# Substitutions in a minibinder against a STAS/SEC14 protein

The target is a STAS/SEC14 domain-containing protein from Pseudoalteromonas.

Target sequence: MKSIAANRHGKCEINLIDERIISAAFIGSFNETAVLNYANEIKRLVNSFQNQPFAMLINNLEIEGGTPDAYQALDKYNEWLNQQAIIAKAFIIDNNVTKQILLARTPALKQQNIAFFETLDEAESWLKAQLAKC

Starting binder: MTDDEIAEYFATAILVNENPEAIKKLIESDKAIKIFLEYLKKNKQVMRSLINYFKYDLGIDDDDIDMFYDAKKFKKVLKKVYKELLIEEALKQ

Folding the sequences together gives this model.
């Protein structure tokens, strides 16, 4: 799913790279509804993989945070994701405070194979290497 | 500690730990406020996160982005934040 609400609200752009990498870019700030819509689209994509291994690429270079209930929904979604065939998740983040907020507000991430990068190229290279191990 | 490391400490203490003592330390030090404001101006993503926290978590919608460009206005907002955090802490009792 792709949301293009281009004002002071956030948007999330979801794409598929090389059939098995789900790419998501979060821009701006988010409420609970935005997170639930994102989660529903990811669930549709993951279900279409029929339990085959996949990876995620999360671009957080332009994220400005979310409401408390948005982070609660995001963490609950990640609890569901922990039961799926996700083998790796790369975050593109160039700000330490943004990284710390994410880790503190979404503890379910700790069960996932995650890594942090400042650039798209580094993140993609790492994800392809992780997928090749399957 | 570098100035950026000091500022990141305050940002995480406020945004991650919701620590009223961090707010108090900022209120009590003009130097700390200056260091923090210079960091926020260079790190707009963190500045926006702080606005959203004050507004949506604490109900403090004063001056939006303008408070970060006036240390007196920022200190005034921090005093409101401190009071709100103390109220929230008391309600947990």
């Amino acid at each position: 799913m792709k949301s293009i609400a281009a004002n002071r609200h956030g948007k999330c752009e979801i794409n598929l790279i090389d059939e098995r990498i789900i790419s998501a870019a979060f821009i701006g700030s988010f409420n609970e509804t935005a997170v639930l819509n994102y989660a529903n689209e990811i669930k549709r994509l993951v279900n279409s993989f029929q339990n085959q291994p996949f990876a995620m690429l999360i671009n957080n270079l332009e994220i400005e945070g979310g409401t408390p209930d948005a982070y609660q929904a995001l963490d609950k979604y990640n609890e569901w994701l922990n039961q799926q065939a996700i083998i790796a998740k790369a975050f593109i983040i160039d700000n330490n405070v943004t990284k710390q907020i994410l880790l503190a507000r979404t503890p379910a991430l700790k069960q996932q194979n995650i890594a942090f990068f400042e650039t798209l190229d580094e993140a993609e290279s790492w994800l392809k290497a992780q997928l090749a191990k399957c | 500690m570098t100035d950026d490391e000091i500022a990141e400490y305050f940002a995480t203490a406020i945004l991650v730990n919701e620590n009223p003592e961090a707010i108090k330390k900022l209120i009590e030090s003009d130097k700390a406020i200056k260091i923090f404001l210079e960091y926020l101006k260079k790190n707009k993503q963190v500045m926006r996160s702080l606005i959203n926290y004050f507004k949506y978590d604490l109900g403090i919608d004063d001056d939006d982005i303008d408070m970060f460009y006036d240390a007196k206005k920022f200190k005034k907002v921090l005093k409101k934040v401190y009071k709100e955090l103390l109220i929230e802490e008391a309600l947990k009792q």

All structures and binding effects described here are computed predictions, and none has been measured.

## 1. Y56→K and D57→E

Predicted binding is essentially unchanged from the starting design, which remains the reference, the best design so far. Binder Y56 and D57, in helix 4, rest against target loop residues T67 and P68, respectively. In the mutant, lysine takes over the P68 contact and glutamate finds no stable partner, suggesting an adaptable edge of the interface.

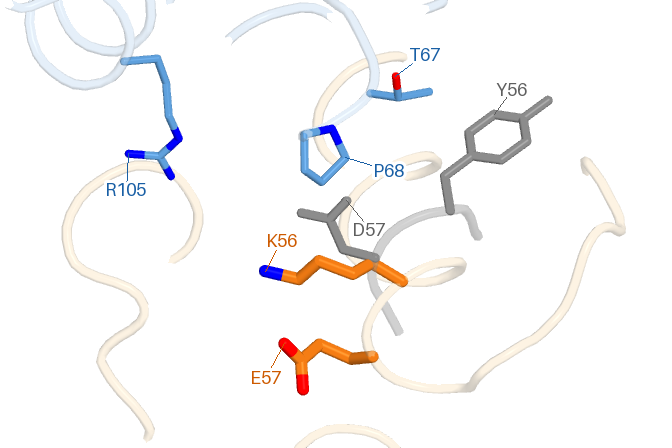
Y56→K and D57→E with target T67, P68 and R105; old side chains are gray, new ones orange and target residues blue. These views use one predicted model apiece and draw its polar contacts as dashes; some don't hold up in repeat predictions, and the text doesn't count them.

## 2. L15→D

This mutant comes out far behind in the prediction. Binder L15, in helix 1, lies against target I101 while its backbone hydrogen-bonds to target R105. The mutant cannot be placed reliably on the target, probably because a charged aspartate is costly to bury against a hydrophobic isoleucine.

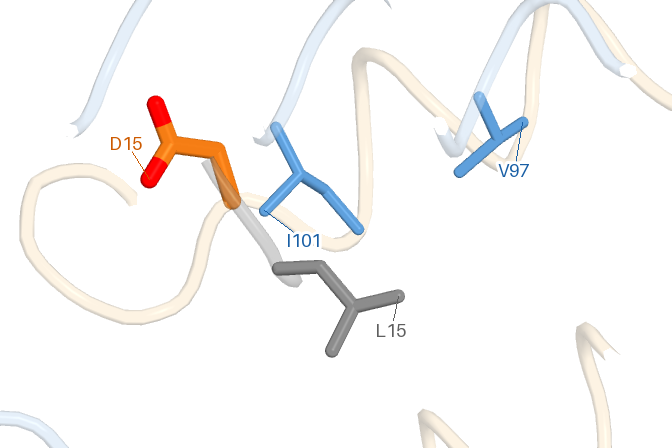
L15→D overlaid on the reference pose, with target V97 and I101.

## 3. E8→R

The calculation strongly disfavors this charge reversal in helix 1. Binder E8 leans on target V97, and with arginine no dependable binding arrangement emerges. The longer, positive side chain may fit poorly, though the valine contact alone does not explain so large a loss.

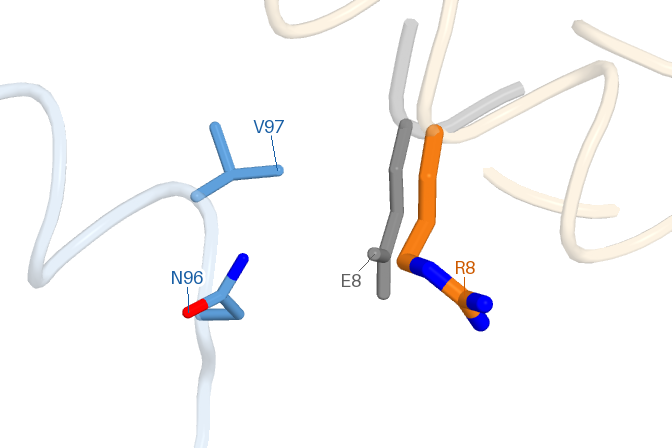
E8→R beside target N96 and V97.

## 4. T12→Y, E18→W and Q45→D

Together these substitutions are predicted to impair binding. In the reference, binder T12 touches target V97 and Q100, binder E18 forms a salt bridge with target R105, and binder Q45 hydrogen-bonds to target T98 and the backbone of N60 and I63. The mutant's placement is uncertain. Tyrosine adds bulk, tryptophan cannot form the salt bridge, and aspartate lacks glutamine's reach and donor group, so any of them could contribute.

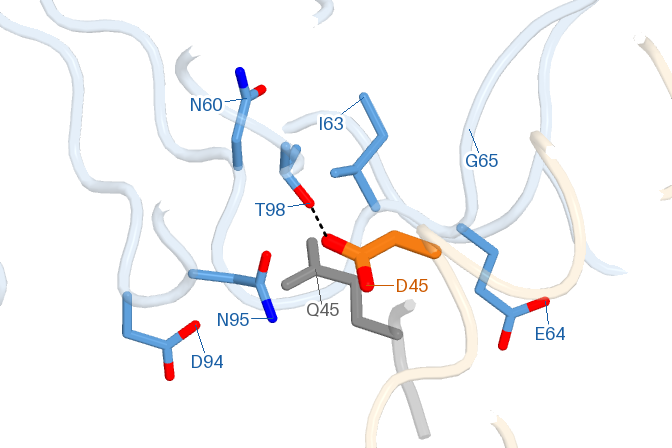
Q45→D among target N60, I63, N95 and T98.

## 5. V46→I and D64→H

The prediction puts this pair about level with the reference, and it is not kept. Isoleucine preserves binder V46's contact with target V97 and also reaches target N95. Meanwhile, binder N43 loses its hydrogen bond to N95 and binder T12 leaves V97, so gains and losses may cancel. Binder position 64, in a loop, makes no lasting contact either way.

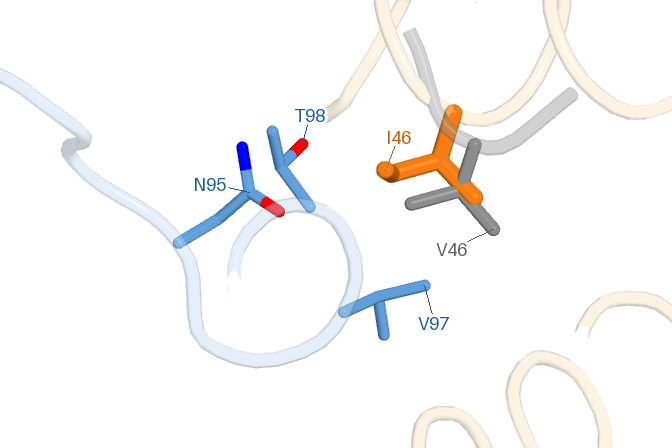
V46→I with target N95, V97 and T98.

## 6. A11→V, Y39→I and D57→G

Predicted binding is sharply reduced. In the reference, binder A11 sits against target V97, binder Y39 grazes target N95 and V97, and binder D57 meets target P68. The mutant yields no trustworthy complex. Valine might crowd a space suited to alanine and glycine might loosen helix 4, but the effects cannot be separated.

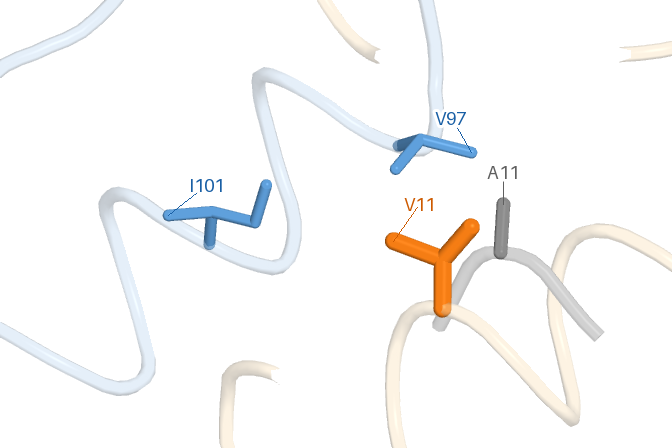
A11→V facing target V97 and I101.

## 7. Q45→K and M67→A

This pair is heavily disfavored by the calculation, which settles on no clear binding mode. Binder M67 has no consistent target contact, making Q45 the likelier cause. Glutamine's neutral amide both donates and accepts hydrogen bonds, while lysine only donates and brings a charge up to the target backbone.

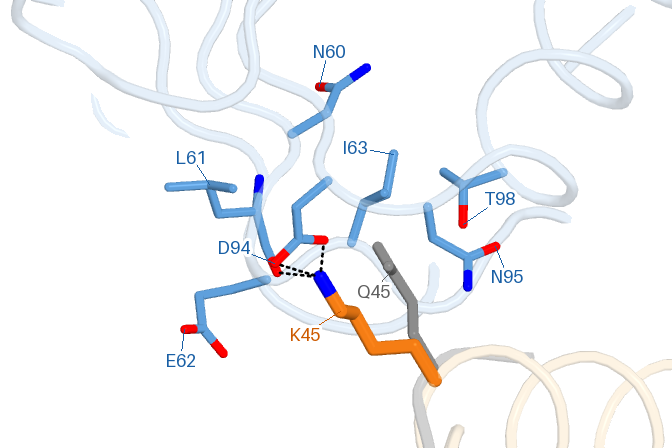
Q45→K near target N60, I63, D94 and T98.

## 8. R48→V

Predicted binding hardly moves, so the reference stays. Valine touches target E64 as the arginine did, and binder K44 gains a salt bridge to that glutamate while approaching the like-charged target R8. Arginine appears dispensable at position 48, perhaps because the nearby lysine compensates.

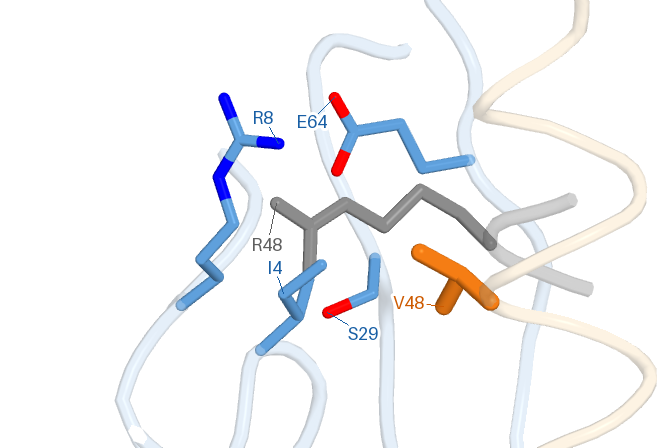
R48→V with target R8, S29 and E64.

## 9. A7→G

This mutant comes out ahead in the prediction and becomes the reference. Neither alanine nor glycine holds a target contact here. Next door, however, binder E8 gains a hydrogen bond to target N96, while both it and binder T12 lose contact with target V97. Glycine may act indirectly, letting helix 1 settle differently.

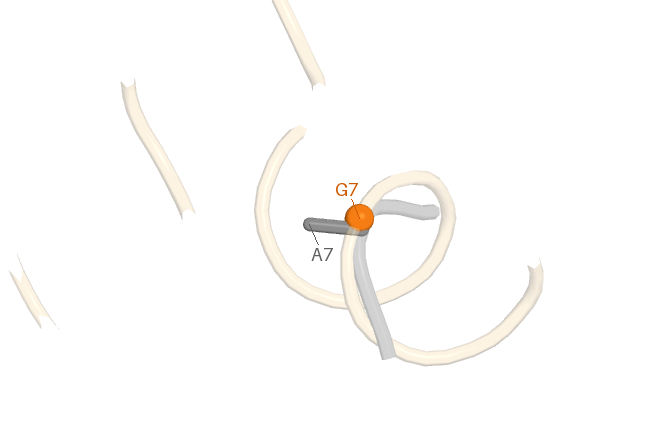
A7→G, with no target residue near enough to be drawn.

## 10. E18→D, Q45→K and V46→F

The combination is predicted to impair binding severely, and its position on the target is unresolved. Shorter aspartate may strain binder E18's salt bridge to target R105, lysine removes the amide that binder Q45 offers the target backbone, and phenylalanine may be too large where binder V46 meets target V97. No single substitution can be blamed.

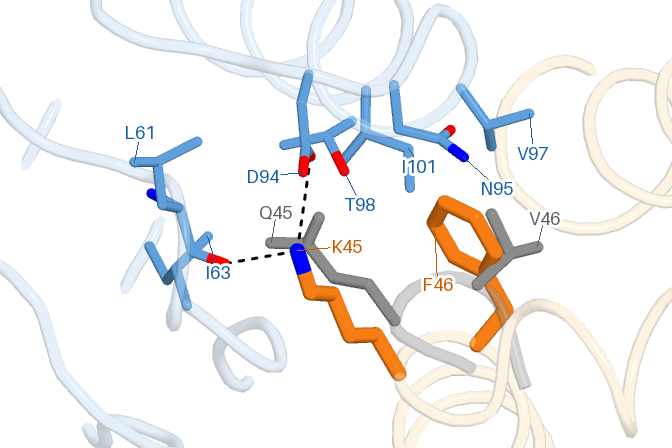
Q45→K and V46→F with target I63, N95, V97 and T98.

## 11. A11→F and L15→F

This mutant falls far behind in the prediction. Binder A11 and L15 normally cover target V97 and I101, but the aromatic version finds no convincing fit. Both positions remain hydrophobic, which suggests that size or shape is the problem at one or both.

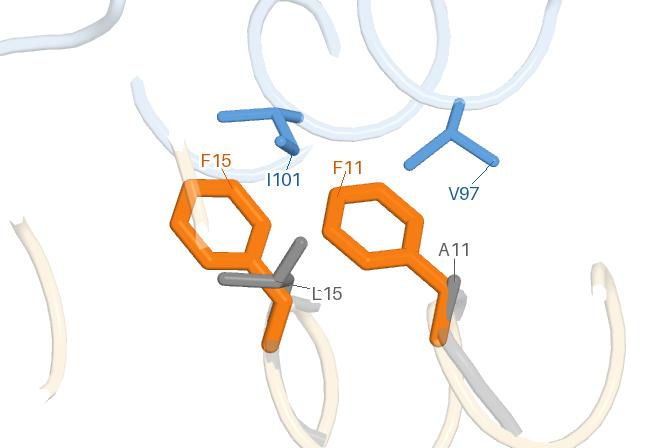
A11→F and L15→F overlaid on the reference pose, with target V97 and I101.

## 12. Q45→T, R48→K and L50→M

Predicted binding is reduced. Threonine at binder position 45 only brushes the site where glutamine hydrogen-bonded to target N60, I63 and T98. Binder K48 still touches target E64 but lacks the salt bridge R48 makes in this reference, and binder position 50 stays off the interface. The shortened side chain at 45 is a plausible cause, though it is not isolated.

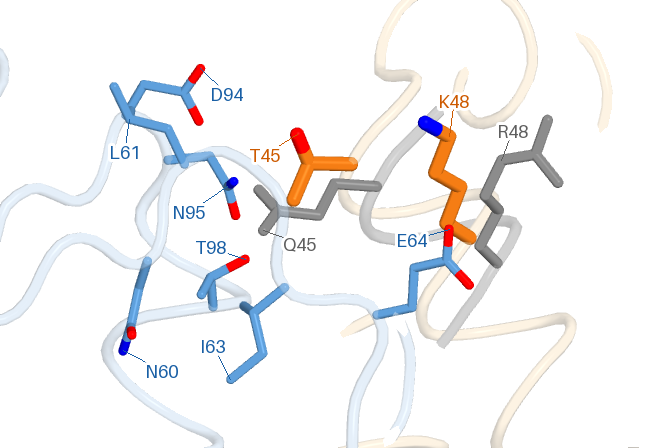
Q45→T and R48→K with target N60, I63, E64 and T98.

## 13. K41→Q, S49→I and I51→F

The calculation strongly favors this mutant, and all three substitutions enter the reference. Binder S49 only skims target E64 and G65, whereas isoleucine nestles against target E64 and I101, apparently filling space between a target loop and helix. Binder positions 41 and 51 make no persistent contact before or after. I49 offers the most direct explanation, but the others could help through the binder's own fold.

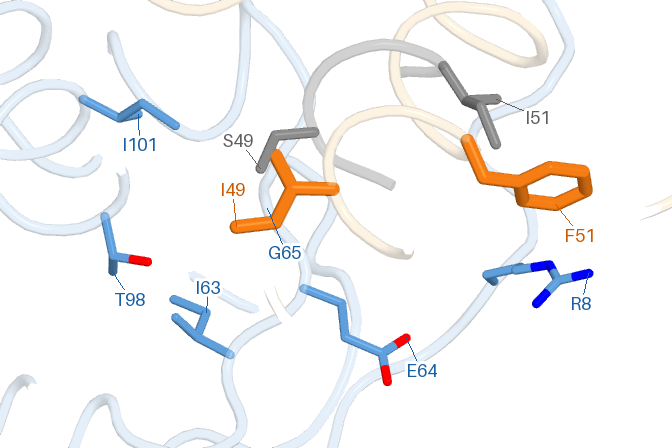
S49→I and I51→F with target E64, G65 and I101.

## 14. E8→R

In the current background, this substitution is predicted to impair binding. Binder E8 now touches and hydrogen-bonds to target N96, while arginine makes only glancing contact with target N96 and V97. Losing that bond may matter here, but arginine was also disfavored before the bond appeared, suggesting a broader mismatch of size or charge.

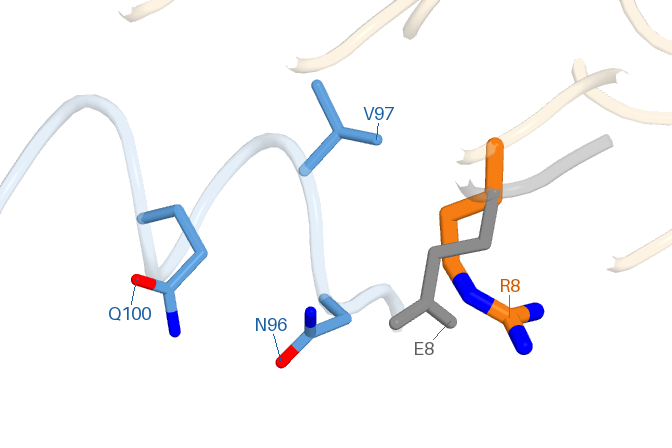
E8→R with target N96, V97 and Q100.

## 15. V46→I and D57→L

Predicted binding is improved, and both substitutions are carried forward. Binder I46 again adds target N95 to its V97 contact, while L57 gives up aspartate's faint contact with target T67 and P68. Elsewhere, binder E8 regains target V97 and binder Y56 settles against target P68. Since V46→I brought no gain in mutant 5, the benefit may depend on its partner substitution or the changed background.

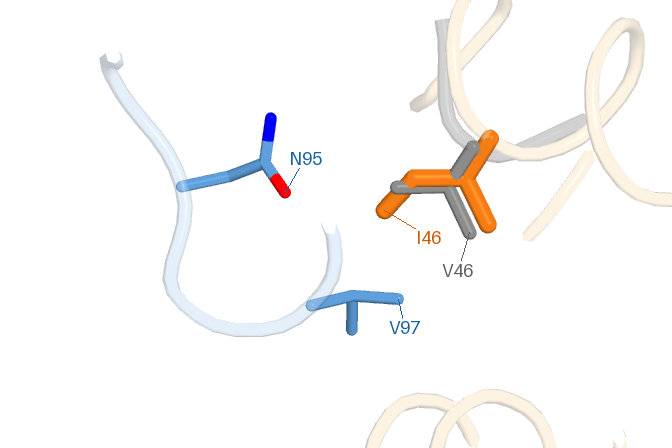
V46→I beside target N95 and V97.

## 16. L15→S and Q45→E

This pair lands well behind the reference, with a large predicted loss. Binder S15 keeps the backbone hydrogen bond to target R105 but loses leucine's contact with target I101. Binder E45 loses the bonds to target N60, I63 and N95, plausibly because glutamate has glutamine's shape without its donor group. Binder E8 and A11 also come away from target V97.

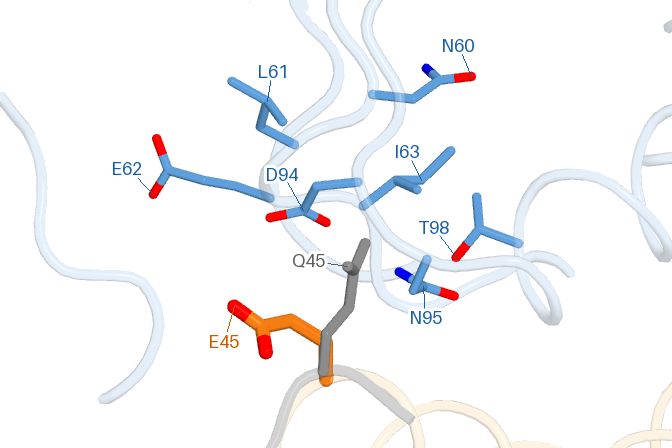
Q45→E among target N60, L61, I63 and N95.

## 17. Y56→F

The calculation shows no real preference, so tyrosine stays. Binder Y56 rests on target P68, and phenylalanine touches both T67 and P68. The ring seems sufficient for this contact, with little contribution from the hydroxyl.

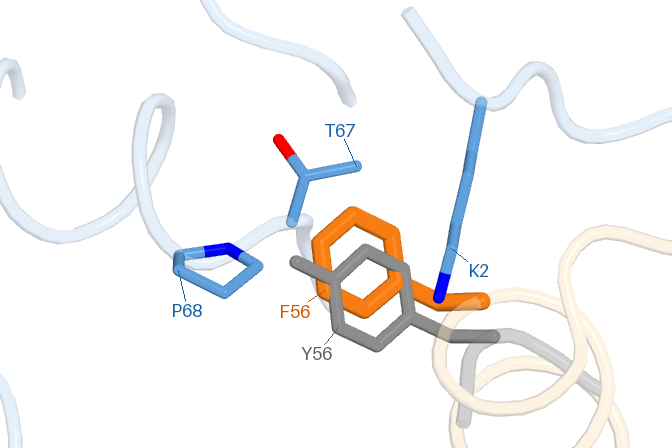
Y56→F with target K2, T67 and P68.

## 18. I46→M

Methionine is disfavored by the calculation. It keeps the contact with target V97 but loses target N95, and neighboring binder Q45 also loses its hydrogen bond to N95. A compact, branched side chain may support this region better than a long, flexible one.

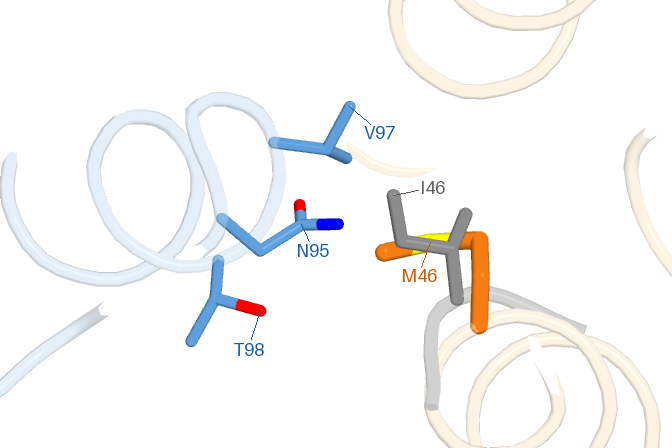
I46→M with target N95, V97 and T98.

## 19. I46→Y, R48→S and D61→W

Predicted binding drops steeply, and the mutant has no well-defined placement. In the reference, binder I46 meets target N95 and V97, binder R48 lies against target E64, and binder D61 has no regular partner. Crowding by tyrosine would be consistent with the phenylalanine in mutant 10, although neither ring was tested alone.

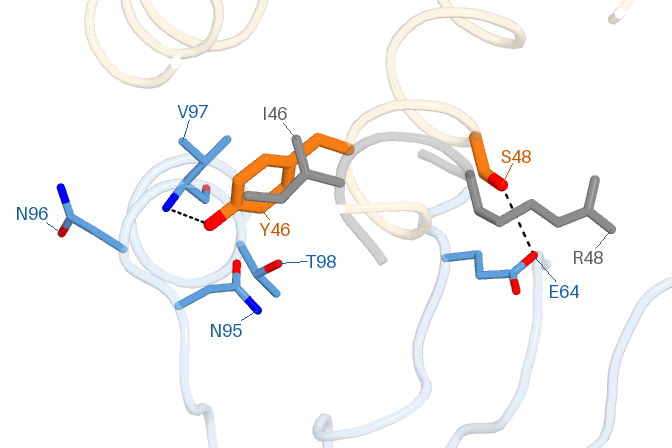
I46→Y and R48→S with target E64, N95 and V97.

## The final design

The best design is mutant 15, which comes out far ahead of the start in the prediction and has a confidently modelled interface. It carries A7→G, K41→Q, V46→I, S49→I, I51→F and D57→L.

Final binder: MTDDEIGEYFATAILVNENPEAIKKLIESDKAIKIFLEYLQKNKQIMRILFNYFKYLLGIDDDDIDMFYDAKKFKKVLKKVYKELLIEEALKQ

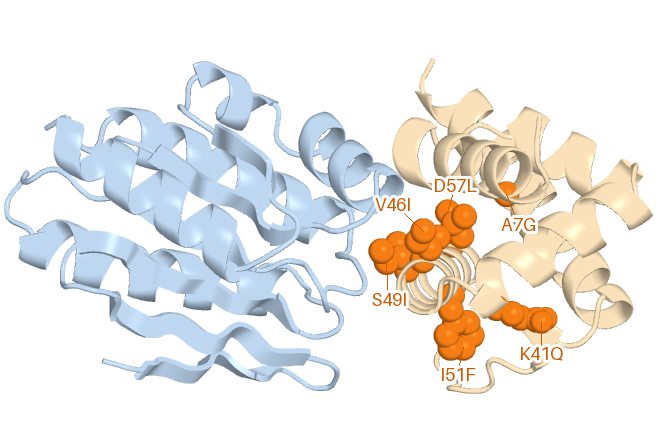
The final complex, with the target pale blue, the binder pale orange and side chains that differ from the start as orange spheres.

## What this target wants from a binder

The predictions favor modestly sized nonpolar side chains over target V97 and I101: alanine at binder position 11, leucine at 15, and isoleucine or valine at 46. Isoleucine at 49, against target E64, belongs to the combination with the largest predicted gain.

Around that patch, the favored designs keep specific polar partners. Binder Q45 hydrogen-bonds to target N95 and the backbone of N60 and I63, binder E8 bonds to target N96 with glycine beside it at 7, and binder E18 pairs with target R105. Every mutant replacing Q45 or E18 falls behind, though always with other substitutions present. Binder V16 and N52 also contact the target but were never varied.

Binder positions 48, 56 and 57 appear more forgiving. The calculations argue against arginine at 8, aspartate at 15 and methionine at 46, and, on the evidence of combined substitutions, against serine at 15, charged or shorter residues at 45, and aromatic rings at 11, 15 or 46.